The target was 7,8-dihydroneopterin aldolase, a bacterial enzyme of folate synthesis. Its site was a largely nonpolar surface formed by strands, loops and a short piece of helix.

Target sequence: MDRIFLHGMRFMACHGALPHEREVPQAFEADAELRLDLCEAGETDDLRNTVNYAEVYELIRRVIEGVPKALIEALAEEAAAQILATFPRIRSVTLTVHKPAAPIAGIFADVGVSITRDRGQ

The starting design was a helical minibinder of 72 residues: NSPSEKNIKLAIKFIKEQVDINKDYPDDLEEKLDTNIELYAEIMGLSDEDVDYLKDVAEEFIEEVKEELKEQ

Predicted structure:
């Protein structure tokens, strides 16, 4: 299935279960892959036959910069649910949320979650 | 009083929390913090001078933790 992708979207926000995470901003990165049929849009050159990725970006920004959550799983879940609810053409969405400064004792490059949600399950 | 002063103060708090989380194993922490500071600065629009300053602050915090471990 064809897809639209938005990779490497970066935001400063206060998500996490620890008290300092709610007060001190840290970086989050999001990736989205939106599965839909792009054939008609490609043949017609008509914006009404696709999904505007600028609108998807704004939706993701609003979720991540919005209400603080304890879990990045909850960020990914809410963003995926809102994407499917807002854009009927999207059949499936994969959301990856990165939290590279996760408060874990250890040396690592990245920490994150990736979920896939299908319309209608 | 400048917006950059506020962002630098927040960055220092971020660095301190990261060092405190890793206080029992401060070796190799400098590379992790350098990467996180660069990302923080990119998003918040901090200057290269501010990044250098924050890396020096991180080094100082790491040295304080290493000294505390020697006393244990």
């Amino acid at each position: 299935m064809d897809r639209i992708f938005l990779h490497g979207m970066r935001f400063m926000a206060c998500h996490g279960a620890l008290p300092h995470e709610r007060e001190v901003p840290q970086a989050f990165e999001a990736d989205a892959e939106l599965r839909l049929d792009l054939c008609e849009a490609g043949e017609t050159d008509d914006l009404r036959n696709t999904v505007n990725y600028a609108e998807v970006y704004e939706l993701i920004r609003r979720v991540i910069e919005g209400v603080p959550k304890a879990l990045i799983e909850a960020l990914a879940e809410e963003a995926a649910a809102q994407i499917l609810a807002t854009f009927p053409r999207i059949r499936s969405v994969t959301l990856t949320v990165h939290k590279p400064a996760a408060p874990i004792a250890g040396i690592f490059a990245d920490v994150g979650v990736s979920i896939t949600r299908d319309r209608g399950q | 009083n400048s917006p950059s002063e506020k962002n630098i103060k927040l960055a220092i708090k971020f660095i301190k929390e990261q060092v405190d989380i890793n206080k029992d194993y401060p070796d190799d922490l400098e590379e992790k913090l350098d990467t996180n500071i660069e990302l923080y600065a990119e998003i918040m629009g901090l200057s290269d001078e501010d990044v250098d300053y924050l890396k020096d602050v991180a080094e100082e915090f790491i040295e304080e933790v290493k000294e505390e471990l020697k006393e244990q």

The site spanned target Arg10 to Met12, His20, Val24 to Ala27, and a loop between Pro100 and Ala109, and the binder met it with its first two helices. All structures were computed, so every effect on binding is a prediction, not a measurement. Each step applied swaps to the binder that was best at the time, called the template.

The first step swapped isoleucine 21 to phenylalanine, aspartate 28 to glutamine, lysine 32 to methionine and asparagine 36 to leucine. Ile21 had rested on target Pro103, Ile104 and Ala105, Asp28 on Ile107, and Asn36 had grazed Pro100 and Ala101. Lys32 had hydrogen-bonded to the target's Gly106 backbone and lain against Ile107 and Phe108. Predicted affinity turned out lower, with no reliable pose. Methionine cannot donate that hydrogen bond, one possible cause among several.

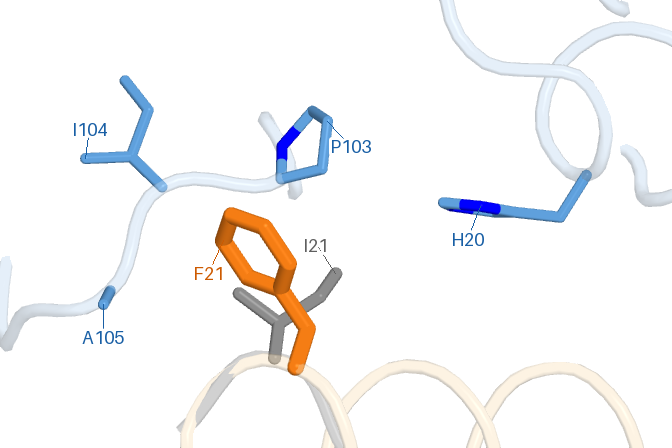
Isoleucine 21 to phenylalanine, overlaid on the earlier pose near target Pro103, Ile104 and Ala105, with the old side chain gray, the new one orange and target residues blue. The close-ups each come from a single predicted structure, whose polar contacts are dashed; the discussion ignores those that don't recur across predictions.

Next came lysine 32 to glutamate, at the Gly106 contact, and glutamate 42 to glutamine, at a salt bridge with target Arg10. If these swaps were made, binding would probably be compromised. The complex could not be placed with confidence. The pair removed both a hydrogen-bond donor and the charge facing Arg10, and either could have mattered.

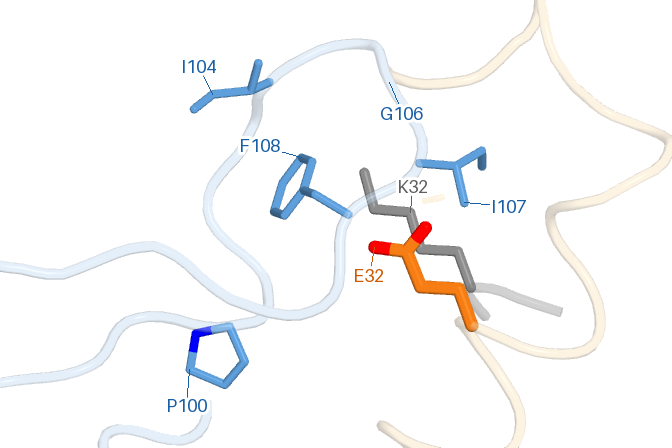
Lysine 32 to glutamate, with target Gly106, Ile107 and Phe108.

The third step tried phenylalanine 14 to leucine and leucine 39 to aspartate. Phe14 had touched target Ala101, while Leu39 had leaned on Arg10 and Ala27. In silico, the swaps lowered affinity and left the pose uncertain. Although aspartate might seem a match for arginine, both swaps gave up nonpolar surface, which may have counted for more.

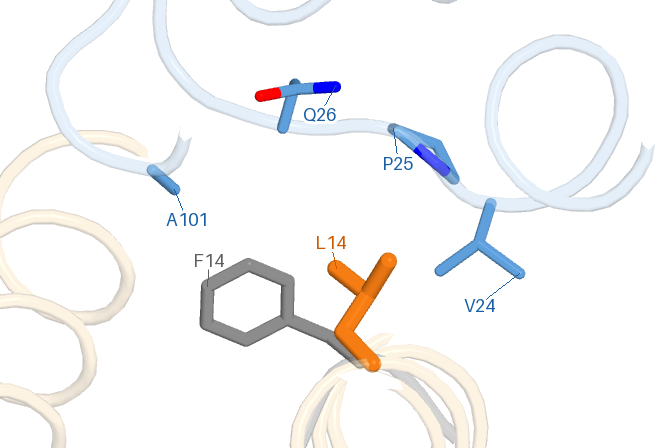
Phenylalanine 14 to leucine, overlaid on the earlier pose near target Gln26 and Ala101.

Lysine 32 to isoleucine, again at the Gly106 contact, was paired with tyrosine 40 to histidine, whose original ring had covered target Met12. Versus the template, this variant was probably the weaker binder. No dependable pose emerged. Isoleucine offers the loop backbone no side-chain donor, though the polar histidine beside Met12 could also have been responsible.

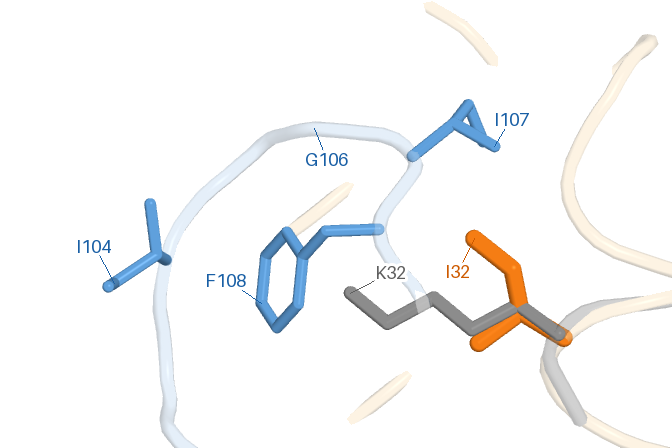
Lysine 32 to isoleucine, with target Gly106, Ile107 and Phe108.

Phenylalanine 14 to histidine and glutamate 17 to aspartate altered the residues touching target Ala101 and His20, respectively. The pair was predicted to weaken binding, and the model did not settle on an arrangement. A more polar ring and a shorter acid may have covered this surface less well.

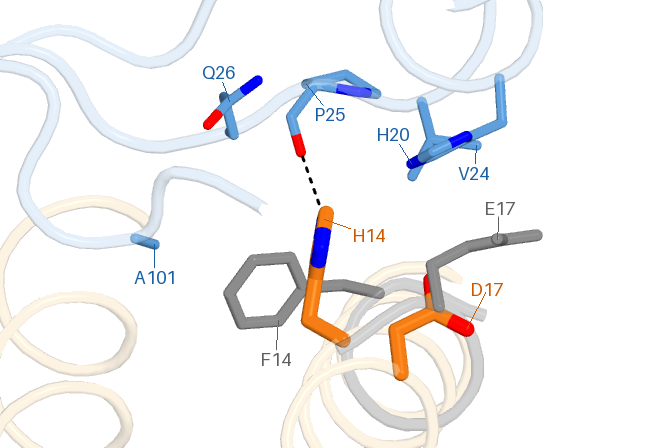
Phenylalanine 14 to histidine and glutamate 17 to aspartate, with target His20, Val24 and Ala101.

The sixth step returned to the His20 and Gly106 contacts with glutamate 17 to tyrosine and lysine 32 to glutamine. Here the swaps raised predicted binding, and the variant became the template. Tyr17 reached both His20 and Val24 of the target, while Gln32 hydrogen-bonded to the backbones of Gly106 and Phe108 and still touched Ile107. An amide can both donate and accept hydrogen bonds, which plausibly suited the exposed backbone, but the broader ring may have contributed too.

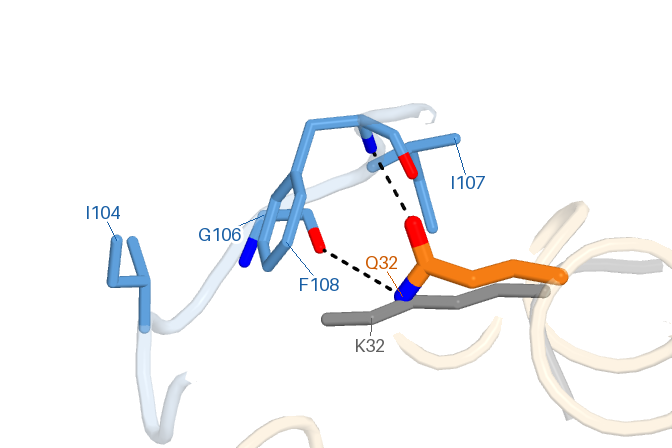
Lysine 32 to glutamine, with target Gly106, Ile107 and Phe108.

Glutamine 18 to histidine was then combined with tyrosine 53 to phenylalanine. Gln18 had hydrogen-bonded to the target's Ala101 backbone, whereas Tyr53, in the third helix, had no steady target contact. Computed affinity came out lower, without a trustworthy pose. Either a disturbed hydrogen bond or a change within the binder's own fold could have been the cause.

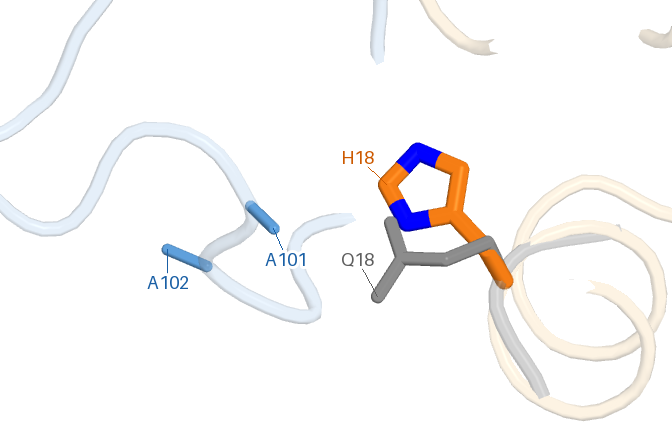
Glutamine 18 to histidine, with target Ala101 and Ala102.

Tyrosine 40 to alanine and methionine 44 to glutamine changed two residues that had lain against target Met12. With both swaps made, binding would probably be improved, and they were carried forward. Ala40 and Gln44 each still touched Met12. Losing the bulky ring may have let the helix sit more comfortably, although the contacts alone did not explain the gain.

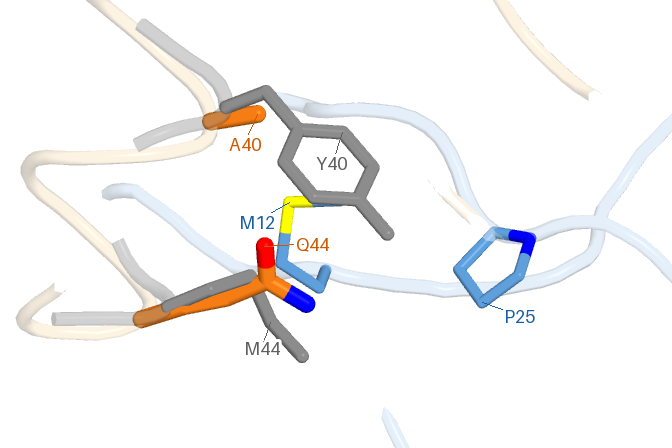
Tyrosine 40 to alanine and methionine 44 to glutamine, with target Met12 and Pro25.

The ninth step combined lysine 13 to methionine, isoleucine 21 to threonine, glutamine 32 to arginine and alanine 40 to serine. The old residues had met, in order, target Val24, Pro103 to Ala105, Gly106 to Phe108, and Met12. In silico, affinity fell sharply, and no convincing pose remained. Two nonpolar contacts had turned polar and the amide at the loop was gone, so no single cause could be assigned.

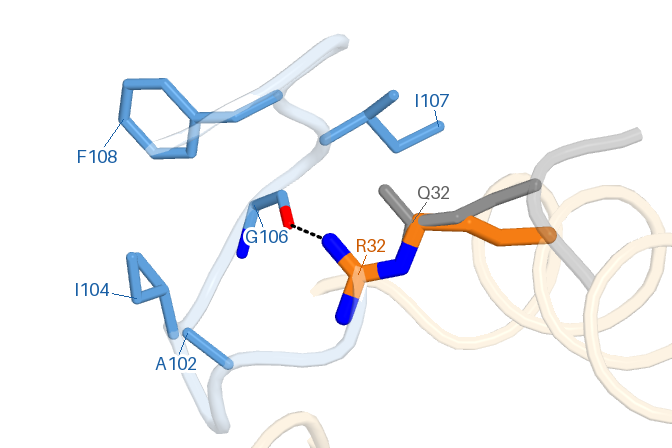
Glutamine 32 to arginine, with target Gly106, Ile107 and Phe108.

Leucine 29 to tyrosine changed a residue resting on target Ile107, and glutamate 71 to alanine changed one with no steady target contact. Against the template, this was probably the stronger binder, and it took over that role. Tyr29 only brushed Ile107, and Ala71 remained uninvolved. Binder Asp28 gained contact with Ile107 as Gln32 lost it, a reshuffling that offered no clear reason for the result.

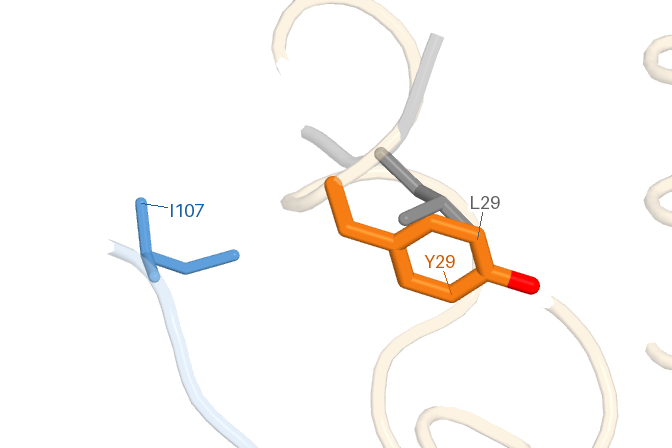
Leucine 29 to tyrosine, with target Ile107.

Tyrosine 17 to valine came with glutamine 18 to histidine. Tyr17 had spanned target His20 and Val24, and Gln18 had bonded to the Ala101 backbone. The swaps left predicted binding about unchanged, so the template stayed. Val17 kept only His20, while His18 traded the hydrogen bond for packing against Ala101 and Pro103, perhaps offsetting the losses. Histidine 18 thus appeared tolerable in this setting, suggesting that step seven's result depended on its companion swap or its template.

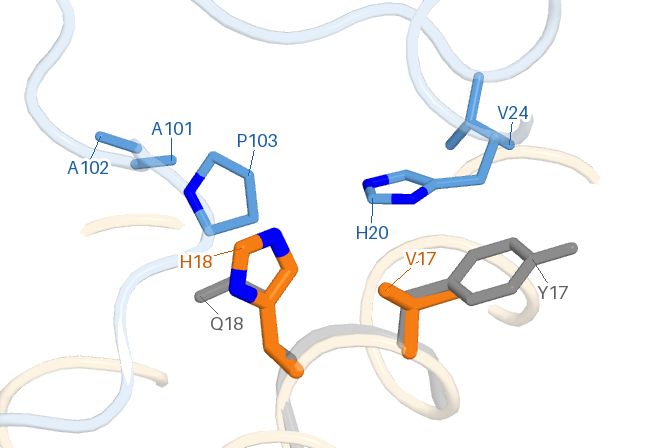
Glutamine 18 to histidine and tyrosine 17 to valine, with target His20, Val24, Ala101 and Pro103.

The twelfth step made tyrosine 17 to serine, at the same target patch, and asparagine 22 to isoleucine, where Asn22 had hydrogen-bonded to the Gly106 backbone. Here modelled binding dropped steeply, with the pose unresolved. Serine offers little packing surface and isoleucine cannot replace the bond, so two attachments may have been lost at once.

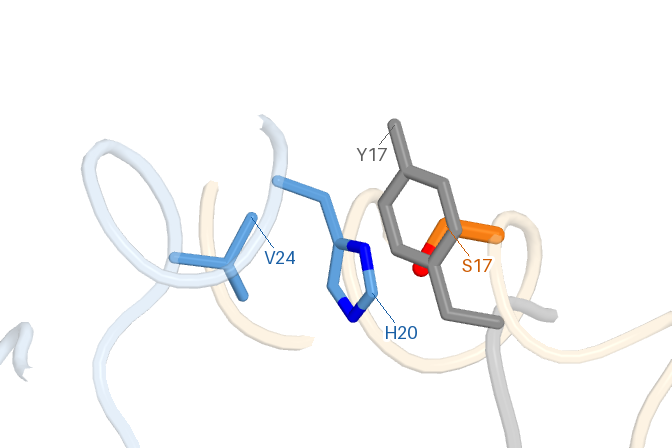
Tyrosine 17 to serine, with target His20 and Val24.

Leucine 10 to phenylalanine, phenylalanine 14 to aspartate, tyrosine 17 to threonine and leucine 39 to alanine followed. On the target, Leu10 had touched Pro25, Phe14 Gln26 and Ala101, Tyr17 His20 and Val24, and Leu39 Arg10 and Ala27. Predicted affinity turned out far lower, and the binder found no credible placement. Three packing residues had shrunk, one gaining a charge, which probably stripped away too much nonpolar contact.

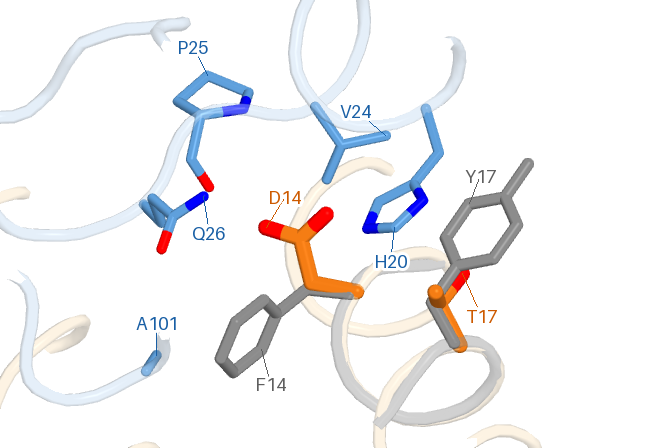
Phenylalanine 14 to aspartate and tyrosine 17 to threonine, overlaid on the earlier pose near target His20, Val24, Gln26 and Ala101.

Lysine 13 to arginine, beside target Val24, accompanied isoleucine 43 to phenylalanine. Ile43 had nestled against target Arg10, Phe11, Met12 and Ala27. If both were introduced, binding would probably be severely compromised. The pose was again unreliable. A rigid ring may not have fitted the space isoleucine filled, although the arginine was not tested separately.

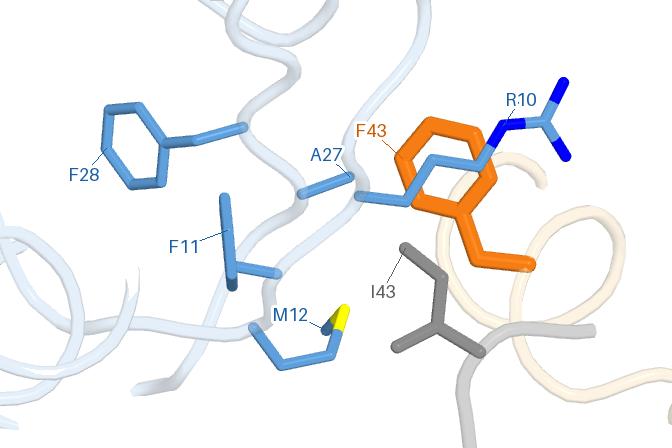
Isoleucine 43 to phenylalanine, with target Arg10, Phe11, Met12 and Ala27.

Serine 4 to arginine changed a position with no steady target contact, and leucine 10 to asparagine changed the one on target Pro25. In silico, the pair raised affinity, and both swaps entered the template. Asn10 still touched Pro25, and Arg4 made no lasting contact. Position 10 apparently accepted a polar side chain, but the source of the gain was unclear.

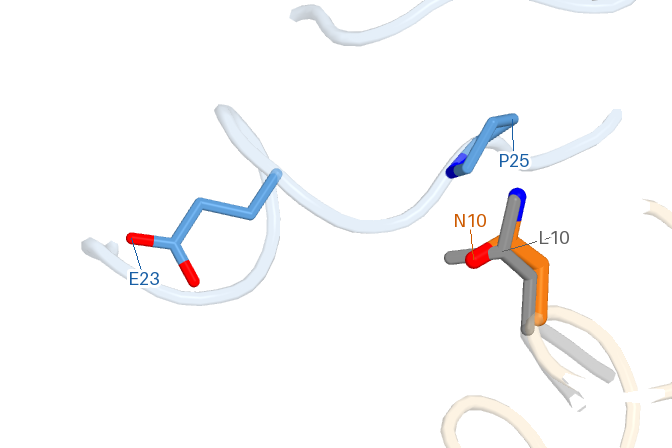
Leucine 10 to asparagine, with target Glu23 and Pro25.

The sixteenth step brought asparagine 1 to serine, proline 26 to alanine, threonine 35 to arginine and glutamate 42 to aspartate. Only Glu42 had held a steady target contact, its salt bridge with Arg10. Versus the template, this variant was probably the stronger binder, and it was carried forward. Asp42 kept the bridge, Arg35 skimmed target Phe108 and Ala109, and binder Tyr25 gained contact with Ala105. Replacing the neighboring proline may have let Tyr25 shift, though no swap was isolated.

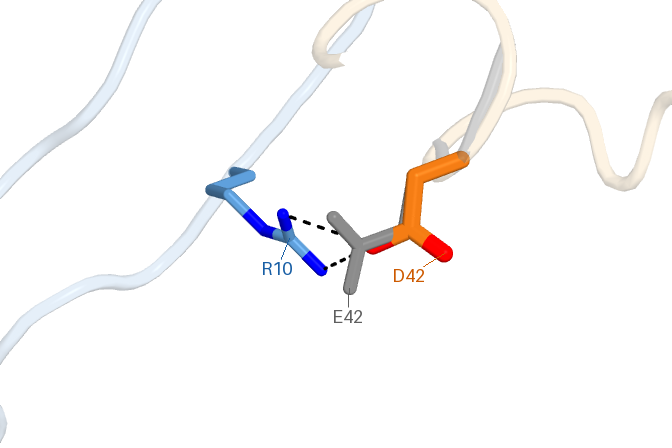
Glutamate 42 to aspartate, with target Arg10.

Asparagine 22 to glycine and glutamine 32 to lysine replaced residues that were hydrogen-bonded to the target backbone at Gly106 and Phe108, respectively. The swaps were predicted to weaken binding and were not kept. Gly22 made no steady contact, Lys32 bonded to Gly106 and lay against Phe108, and binder Tyr25 lost Gly106 and Ile107. The two amides had probably helped hold this loop against the binder.

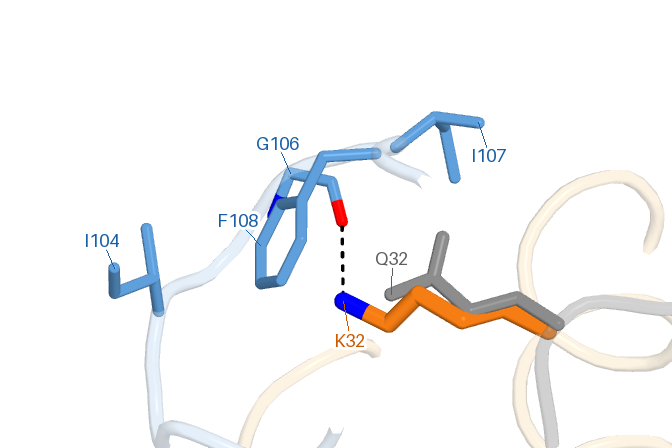
Glutamine 32 to lysine, with target Gly106, Ile107 and Phe108.

The best design was the template from step sixteen, which had a confidently modelled interface and was predicted to bind far better than the start.

Final sequence: SSPREKNIKNAIKFIKYQVDINKDYADDYEEQLDRNIELAADIQGLSDEDVDYLKDVAEEFIEEVKEELKAQ

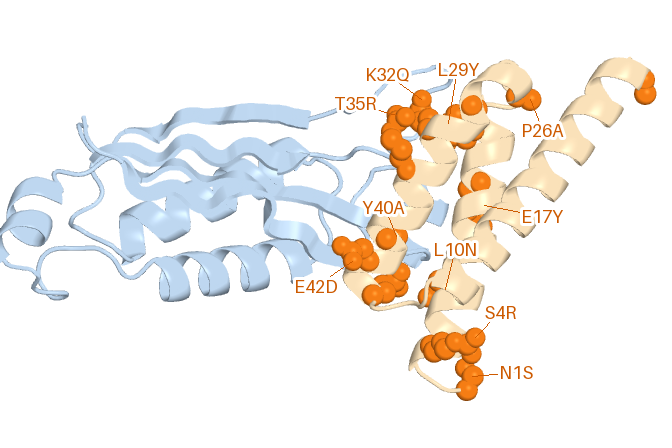
The final complex, with the target pale blue, the binder pale orange and side chains that differ from the start as orange spheres.

Since swaps always came in groups, the preferences at single positions remained inferences. At the target's long loop, the predictions favored amides facing the backbone: binder Asn22 at Gly106, Gln32 at Phe108 and Gln18 at Ala101, where histidine was once tolerated. Nonpolar packing surrounded these bonds, with binder Ile21 on Pro103 and Ala105, and Tyr25, Asp28 and Tyr29 around Ile107.

On the strands, the predictions favored aliphatic residues at binder positions 39 and 43, alanine 40 and glutamine 44 against target Met12, and an acid at 42 for Arg10. Along the first helix, they favored Phe14 over target Gln26 and Ala101, Lys13 beside Val24, and tyrosine or possibly valine at 17 on His20. Position 10 could be polar. The changes to avoid, each seen only in variants predicted to bind less well, were an aromatic ring at 21 or 43, smaller or more polar residues at 14, 21 or 39, short polar residues at 17, a neutral residue at 42, and side chains unable to donate a hydrogen bond at 22 or 32.